Engineer: The binder covers a mostly helical surface of a DNA-binding FadR family transcriptional regulator from Enterobacteriaceae.

The target is: MRSAVQRFRDLGIVVTRQGSGSYVSDHFTPRMLSNDPRPIMHLSREEFHDMMIFRQTVEFKCVELAVTHATDEDILQPEQALNNMLINKGDYKKYSEADYAFHLAIVRASHKSVFYNVMNSIKDIYYYYLEELNRALGITLESVEAHIKVYMSIKNRDASTAVKVLNEAMSENVTAIDKIKAKTDRD

The starting 67-residue minibinder is: MLTKEEKKELKEFLRRMAKTMFEESGLPDEFDDDVFDEILGRLKDEASYPYFMRVINEKIEELRRKR

Predicted complex (target, then binder):
Amino acid sequence: MRSAVQRFRDLGIVVTRQGSGSYVSDHFTPRMLSNDPRPIMHLSREEFHDMMIFRQTVEFKCVELAVTHATDEDILQPEQALNNMLINKGDYKKYSEADYAFHLAIVRASHKSVFYNVMNSIKDIYYYYLEELNRALGITLESVEAHIKVYMSIKNRDASTAVKVLNEAMSENVTAIDKIKAKTDRD
Amino acid sequence: MLTKEEKKELKEFLRRMAKTMFEESGLPDEFDDDVFDEILGRLKDEASYPYFMRVINEKIEELRRKR
């Protein structure tokens, strides 16, 4: 069974280097992206669900830890990412970059360097997952509100609200992806 | 440069976001049209929107200090 990371390695888009983890290849060229900057993954329904479960596992814990450990300065990073999501609402690629930065900022705010290093080591796959999700589902007011509620919950030191909002948003994403995949499979 | 319709949609988006932030800060009754217009006035135009979250947070803190 192949993971999304392995598919990217097979296409030469992602390279694993000793001590650095996975990242986008320096040899990645526009021709490899001619009609698709990243083969947009064609992640199976199962691979989307696996990424969602991994993301939930890490992010729920990091949000709980950030509620406790985030400094006022730490809060500025997810705040800036939200601003970037807002101003890029019409550009799913730039929006997805800001979306990734938001989640990474929360992981950083947990002050658990192992979690941050793991998240950073898979950033290329994580970004592609978010890009695929945002392209497929569109950028909705409900999605932005969920990000705002998570941010405000950390700022207000309310871990239960933050985890609840994340759980609801991810459950909705799973349902929406399942619906899209069902339509594609019928054709 | 945003079109007139895109500006309207963005304004509705910003209103909902600001309302959410006020509610999550325990200030649901402090958000109304006058407060939102003040927030928009501080932004001036689309070039100021990268500071939207900061402006809303500043207004929330102003209102908290007056309680």

Analyst: That surface has hydrophobic Leu86, Leu141, Val144, Ile148 and Met152 alongside polar Asn83, Lys89 and Glu145. The binder's first and third helices lie against it. Every structure and binding effect here is computed, with nothing measured. Residues numbered up to 67 are the binder's unless I say otherwise; higher numbers are the target's.

Engineer: Tell me whether R16K improves affinity.

Analyst: Yes, predicted affinity improves, making this mutant the parent for further substitutions. In the first helix, Lys16 keeps arginine's Leu141 contact and Glu145 salt bridge and also packs against Glu145, perhaps fitting more closely.

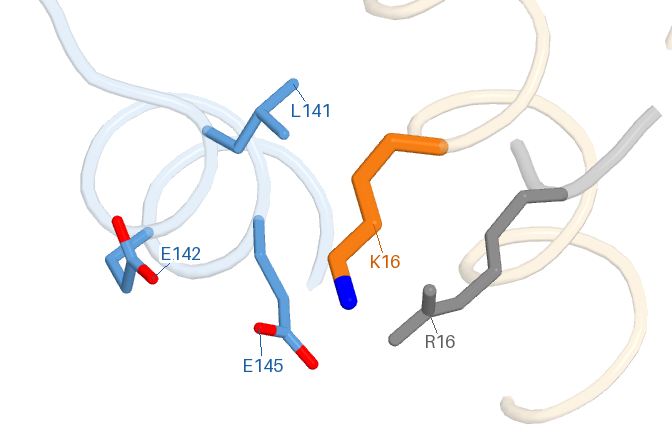
R16K beside Leu141, Glu142 and Glu145, with the old side chain gray, the new orange and target residues blue. These views use one predicted model apiece and draw its polar contacts as dashes; the text follows the consensus of the predictions, so the two can differ.

Engineer: Is the interaction likely to be reinforced by K16I with R54M?

Analyst: No, likely badly undermined, with no reliable pose. Isoleucine cannot bridge to Glu145, a plausible cause, though Arg54, which grazes Glu79, changes too.

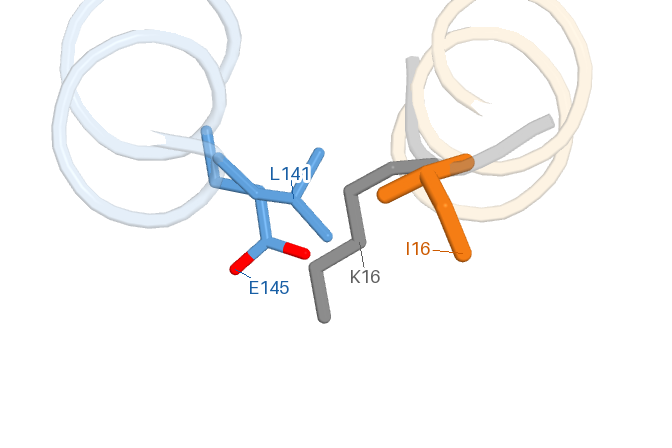
K16I beside Leu141 and Glu145.

Engineer: How do M1G, F13W and K16R affect the bound state?

Analyst: The modelled complex is stabilised, and all three carry forward. Trp13 keeps phenylalanine's contacts with Lys89, Ile139, Thr140, Leu141 and Val144 and adds Leu86. Its broader ring may explain the gain, but is not tested alone. Arg16 retains the salt bridge, and position 1 has no steady partner.

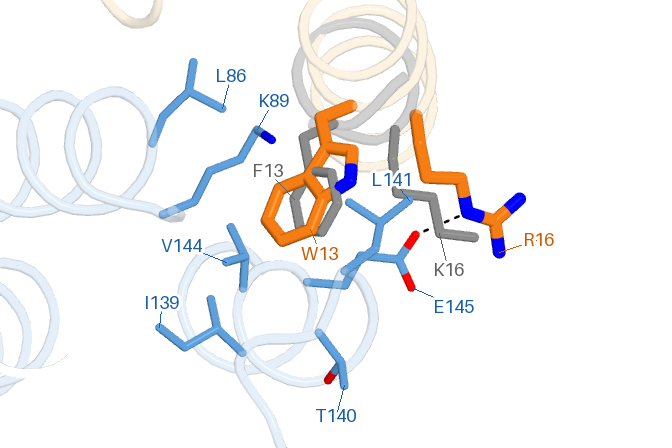
F13W and K16R with Leu86, Lys89, Leu141, Val144 and Glu145.

Engineer: Do R16N, M17Q and R64E improve affinity?

Analyst: No, predicted affinity drops sharply, and the binder's placement becomes uncertain. Asn16 lacks the charge to pair with Glu145, and Gln17 is polar where methionine meets Leu86, Val144 and Ile148. Either could hurt; Arg64 only brushes Asn156.

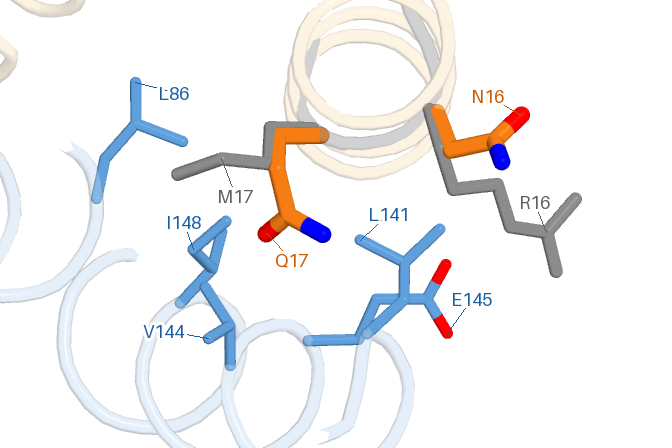
M17Q and R16N on the parent's pose, near Leu86, Val144, Glu145 and Ile148.

Engineer: Are E9P and F52S likely to reinforce the interaction?

Analyst: Yes, likely reinforced, giving a new parent. Pro9 gives up the Lys89 salt bridge. In the third helix, Ser52 trades packing against Leu82, Asn83 and Leu86 for a backbone hydrogen bond to Asn83. Glu5 newly reaches Thr140 and Leu141. Neither substitution can be credited separately.

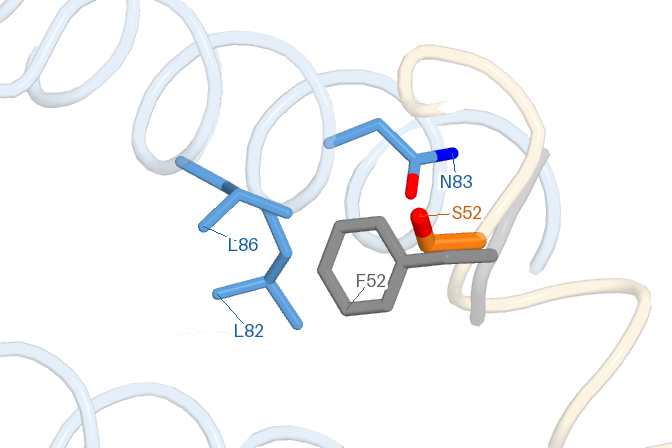
F52S beside Leu82, Asn83 and Leu86.

Engineer: How would you characterise the impact of E6K, R16E and T20D?

Analyst: The computed bound state is greatly destabilised, without a dependable pose. Glu6 hydrogen-bonds to Lys89, Tyr92 and Ile139, and lysine there may repel Lys89. Positions 16 and 20 both contact Glu145, which may repel their new acids.

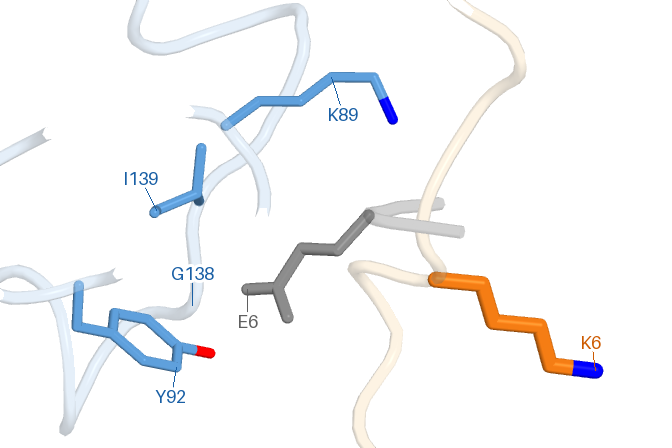
E6K on the parent's pose, near Lys89, Tyr92 and Ile139.

Engineer: Does M17W with E24R improve affinity?

Analyst: No, predicted affinity falls steeply, and no clear pose emerges. Tryptophan may crowd methionine's place among Leu86, Val144 and Ile148, while Arg24 puts positive charge where glutamate meets Lys149.

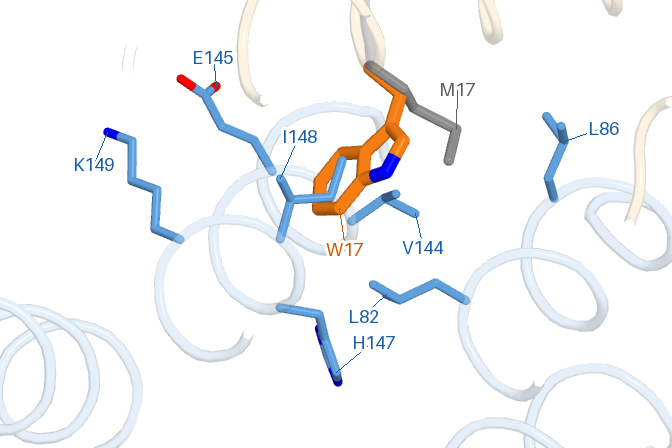
M17W on the parent's pose, near Leu86, Val144 and Ile148.

Engineer: Is D34E likely to reinforce the interaction?

Analyst: No, likely left as is, so the parent stays. Neither acid at this second-helix position makes lasting contact with the target.

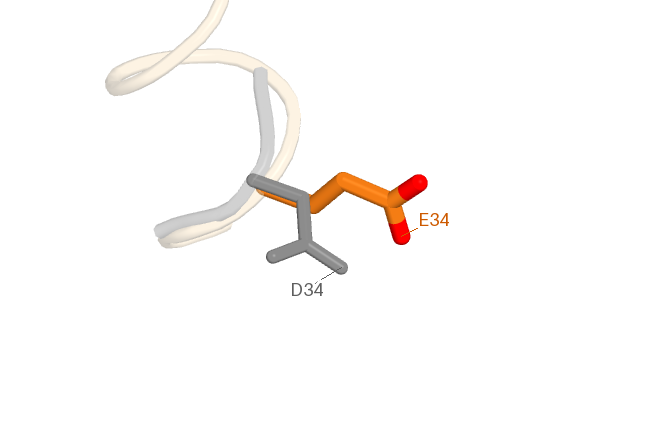
D34E, with no target residue close enough to draw.

Engineer: What do L10A, W13T and P50L do to the bound state?

Analyst: It is predicted to be strongly destabilised. Leu10 rests against Leu86 and Lys89, whereas alanine scarcely reaches Leu86. Thr13 gains Leu86 but loses Ile139, Thr140 and Leu141. In the loop, Leu50 preserves proline's Asn83 and Ile87 contacts.

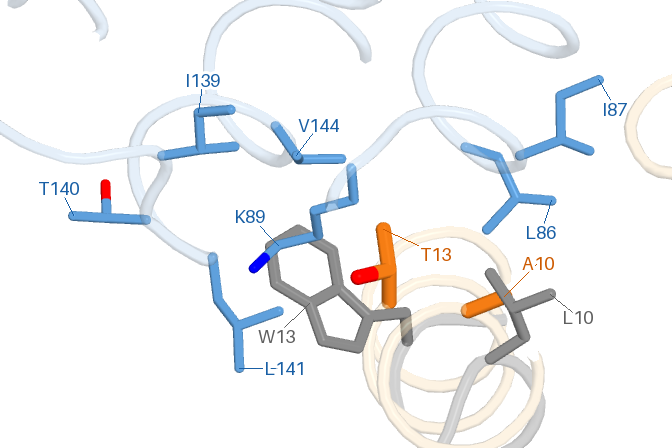
W13T and L10A with Leu86, Lys89, Ile139 and Leu141.

Engineer: Do L10A and W13T alone improve affinity?

Analyst: No, predicted affinity again drops sharply, so the loss does not require P50L. Ala10 loses Lys89, and Thr13 misses Ile139, Thr140 and Val144, suggesting these side chains cover too little.

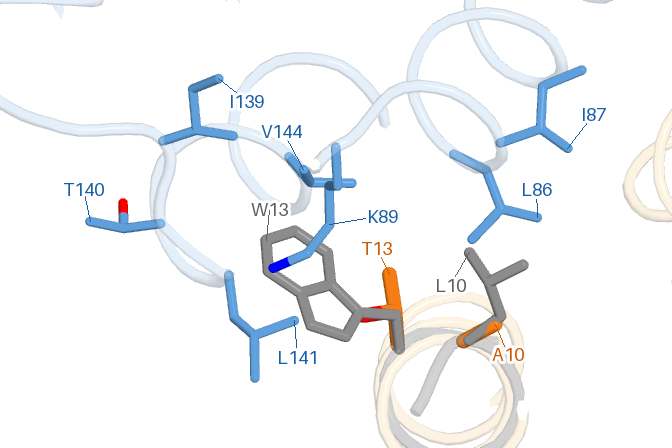
W13T and L10A with Leu86, Lys89, Thr140 and Val144.

Engineer: Is the interaction likely to be reinforced by L10E?

Analyst: No, likely undermined. Glutamate forms a salt bridge with Lys89 but abandons Leu86. Hydrophobic packing appears more valuable here than a charge pair.

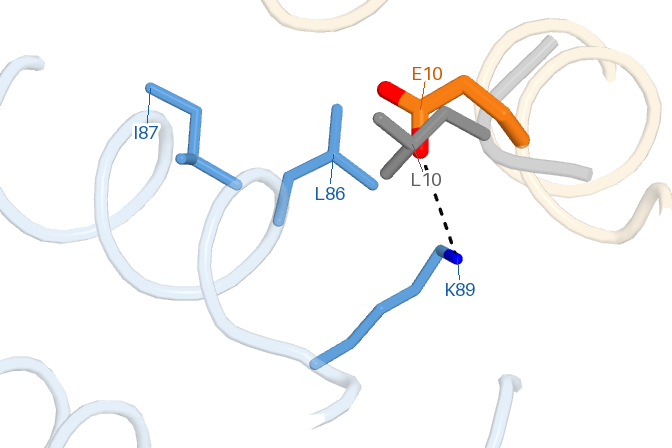
L10E beside Leu86, Ile87 and Lys89.

Engineer: How do E5F, K7M and L10M affect the bound state?

Analyst: The modelled complex is destabilised. Met10 keeps leucine's partners, but Phe5 loses Thr140 and Leu141, and Met7 loses a faint Lys89 contact. Glu6 also sheds its hydrogen bonds to Lys89 and Ile139, so the helix's start may be less well anchored.

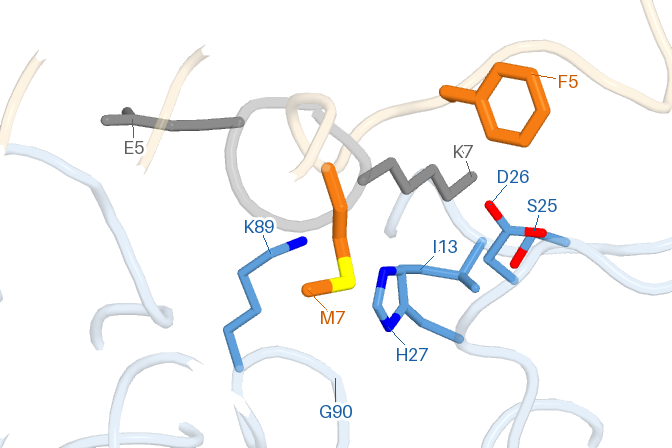
E5F and K7M, with the parent overlaid on the mutant's pose, near target residues Ile13, Ser25, Asp26, His27 and Lys89.

Engineer: Tell me whether E6M, K8D and Y49M improve affinity.

Analyst: No, predicted affinity drops. Met6 loses the hydrogen bonds to Lys89, Tyr92 and Ile139, Asp8 loses a backbone bond to Lys89, and loop residue 49 shifts from Leu86 to Ile87. The missing polar contacts may be responsible.

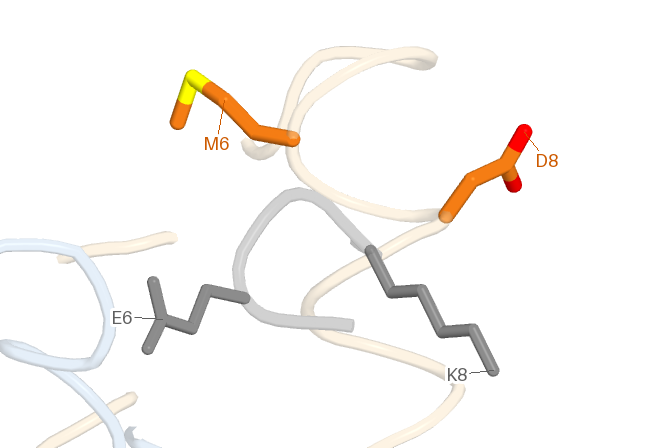
E6M and K8D, with the parent overlaid on the mutant's pose and no target residue close enough to draw.

Engineer: Is W13I likely to reinforce the interaction?

Analyst: No, likely severely undermined. Isoleucine touches Leu86, Lys89 and Leu141 but misses Ile139, Thr140 and Val144. This lone substitution suggests that hydrophobicity is insufficient without a ring's breadth.

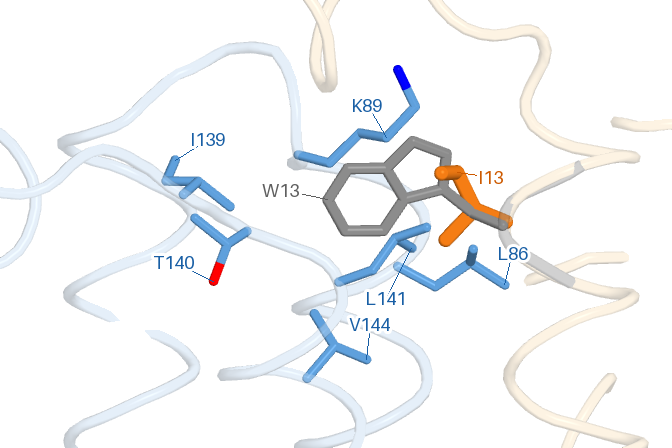
W13I with Leu86, Lys89, Ile139, Thr140, Leu141 and Val144.

Engineer: How would you characterise the impact of W13T, E24A and N57F?

Analyst: The computed bound state is greatly destabilised. Thr13 loses Ile139 and Thr140, and Ala24 loses Lys149. Phe57 exchanges hydrogen bonds with Glu79 and Tyr151 for packing against Tyr151, Met152 and Lys155. Removing tryptophan probably contributes.

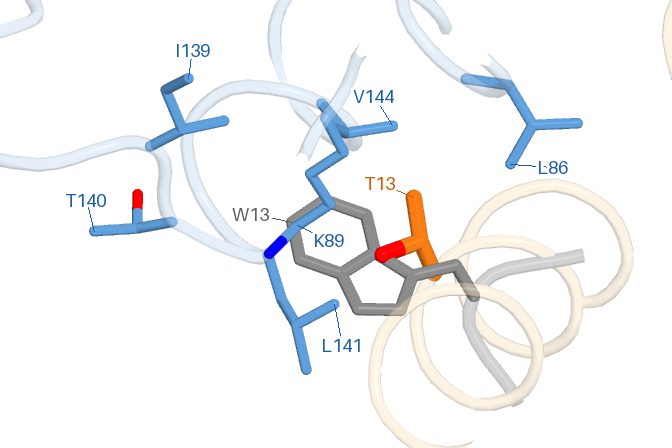
W13T with Lys89, Ile139, Thr140 and Leu141.

Engineer: Does S52R improve affinity?

Analyst: No, predicted affinity plunges, leaving no trustworthy pose. Serine bonds to Asn83 through its backbone, so that contact doesn't explain it. Since bulky phenylalanine is accommodated here, arginine's charge or shape seems a likelier cause than size alone.

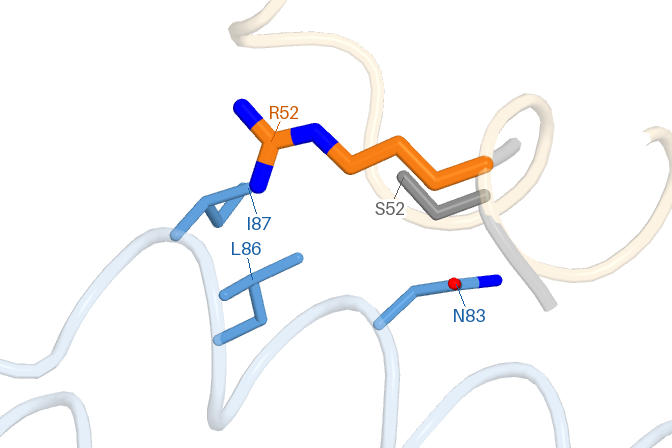
S52R on the parent's pose, near Asn83, Leu86 and Ile87.

Engineer: Are P9D, D34E and E61D likely to reinforce the interaction?

Analyst: Yes, likely reinforced, and all three are kept. Asp9 forms a salt bridge with Lys89, which proline only skims, although Glu5 loses its contacts. Positions 34 and 61 have no steady partners before or after, so Asp9 is the plausible but unproven contributor.

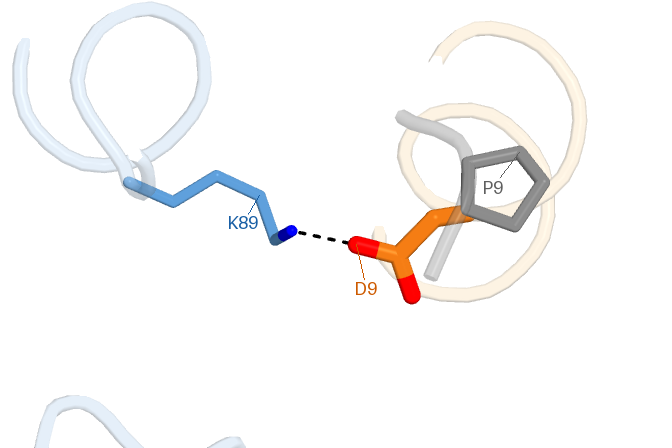
P9D beside Lys89.

Engineer: Which design is best overall?

Analyst: That mutant, which differs from the start by M1G, E9D, F13W, D34E, F52S and E61D. It is predicted to bind far better, with a confidently modelled interface.

Its sequence is: GLTKEEKKDLKEWLRRMAKTMFEESGLPDEFDDEVFDEILGRLKDEASYPYSMRVINEKIDELRRKR

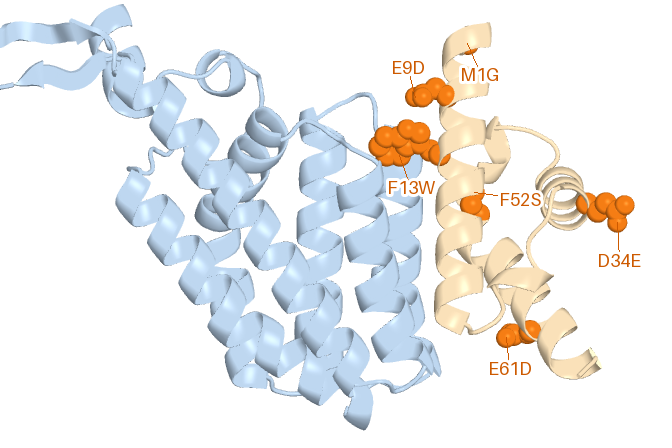
The final complex, with the target pale blue, the binder pale orange and side chains differing from the start as orange spheres.

Engineer: What does this target want from a binder?

Analyst: The predictions favor a broad aromatic at 13, with tryptophan spanning Lys89, Ile139 to Leu141, and Val144, and leucine at 10 against Leu86. On less isolated evidence, they favor aspartate at 9 for Lys89, a positive residue at 16 near Glu145, methionine at 17 against the hydrophobic patch, and serine at 52 beside Asn83.

Thr20, Met21 and Glu24 cover Ile148, Lys149 and Met152, while Met53 packs against Glu79 and Tyr151 and Asn57 hydrogen-bonds to them, though none is varied alone. The predictions argue against shrinking 13, an acid at 10 and arginine at 52, and more tentatively against neutral or acidic residues at 16 and polar or oversized ones at 17.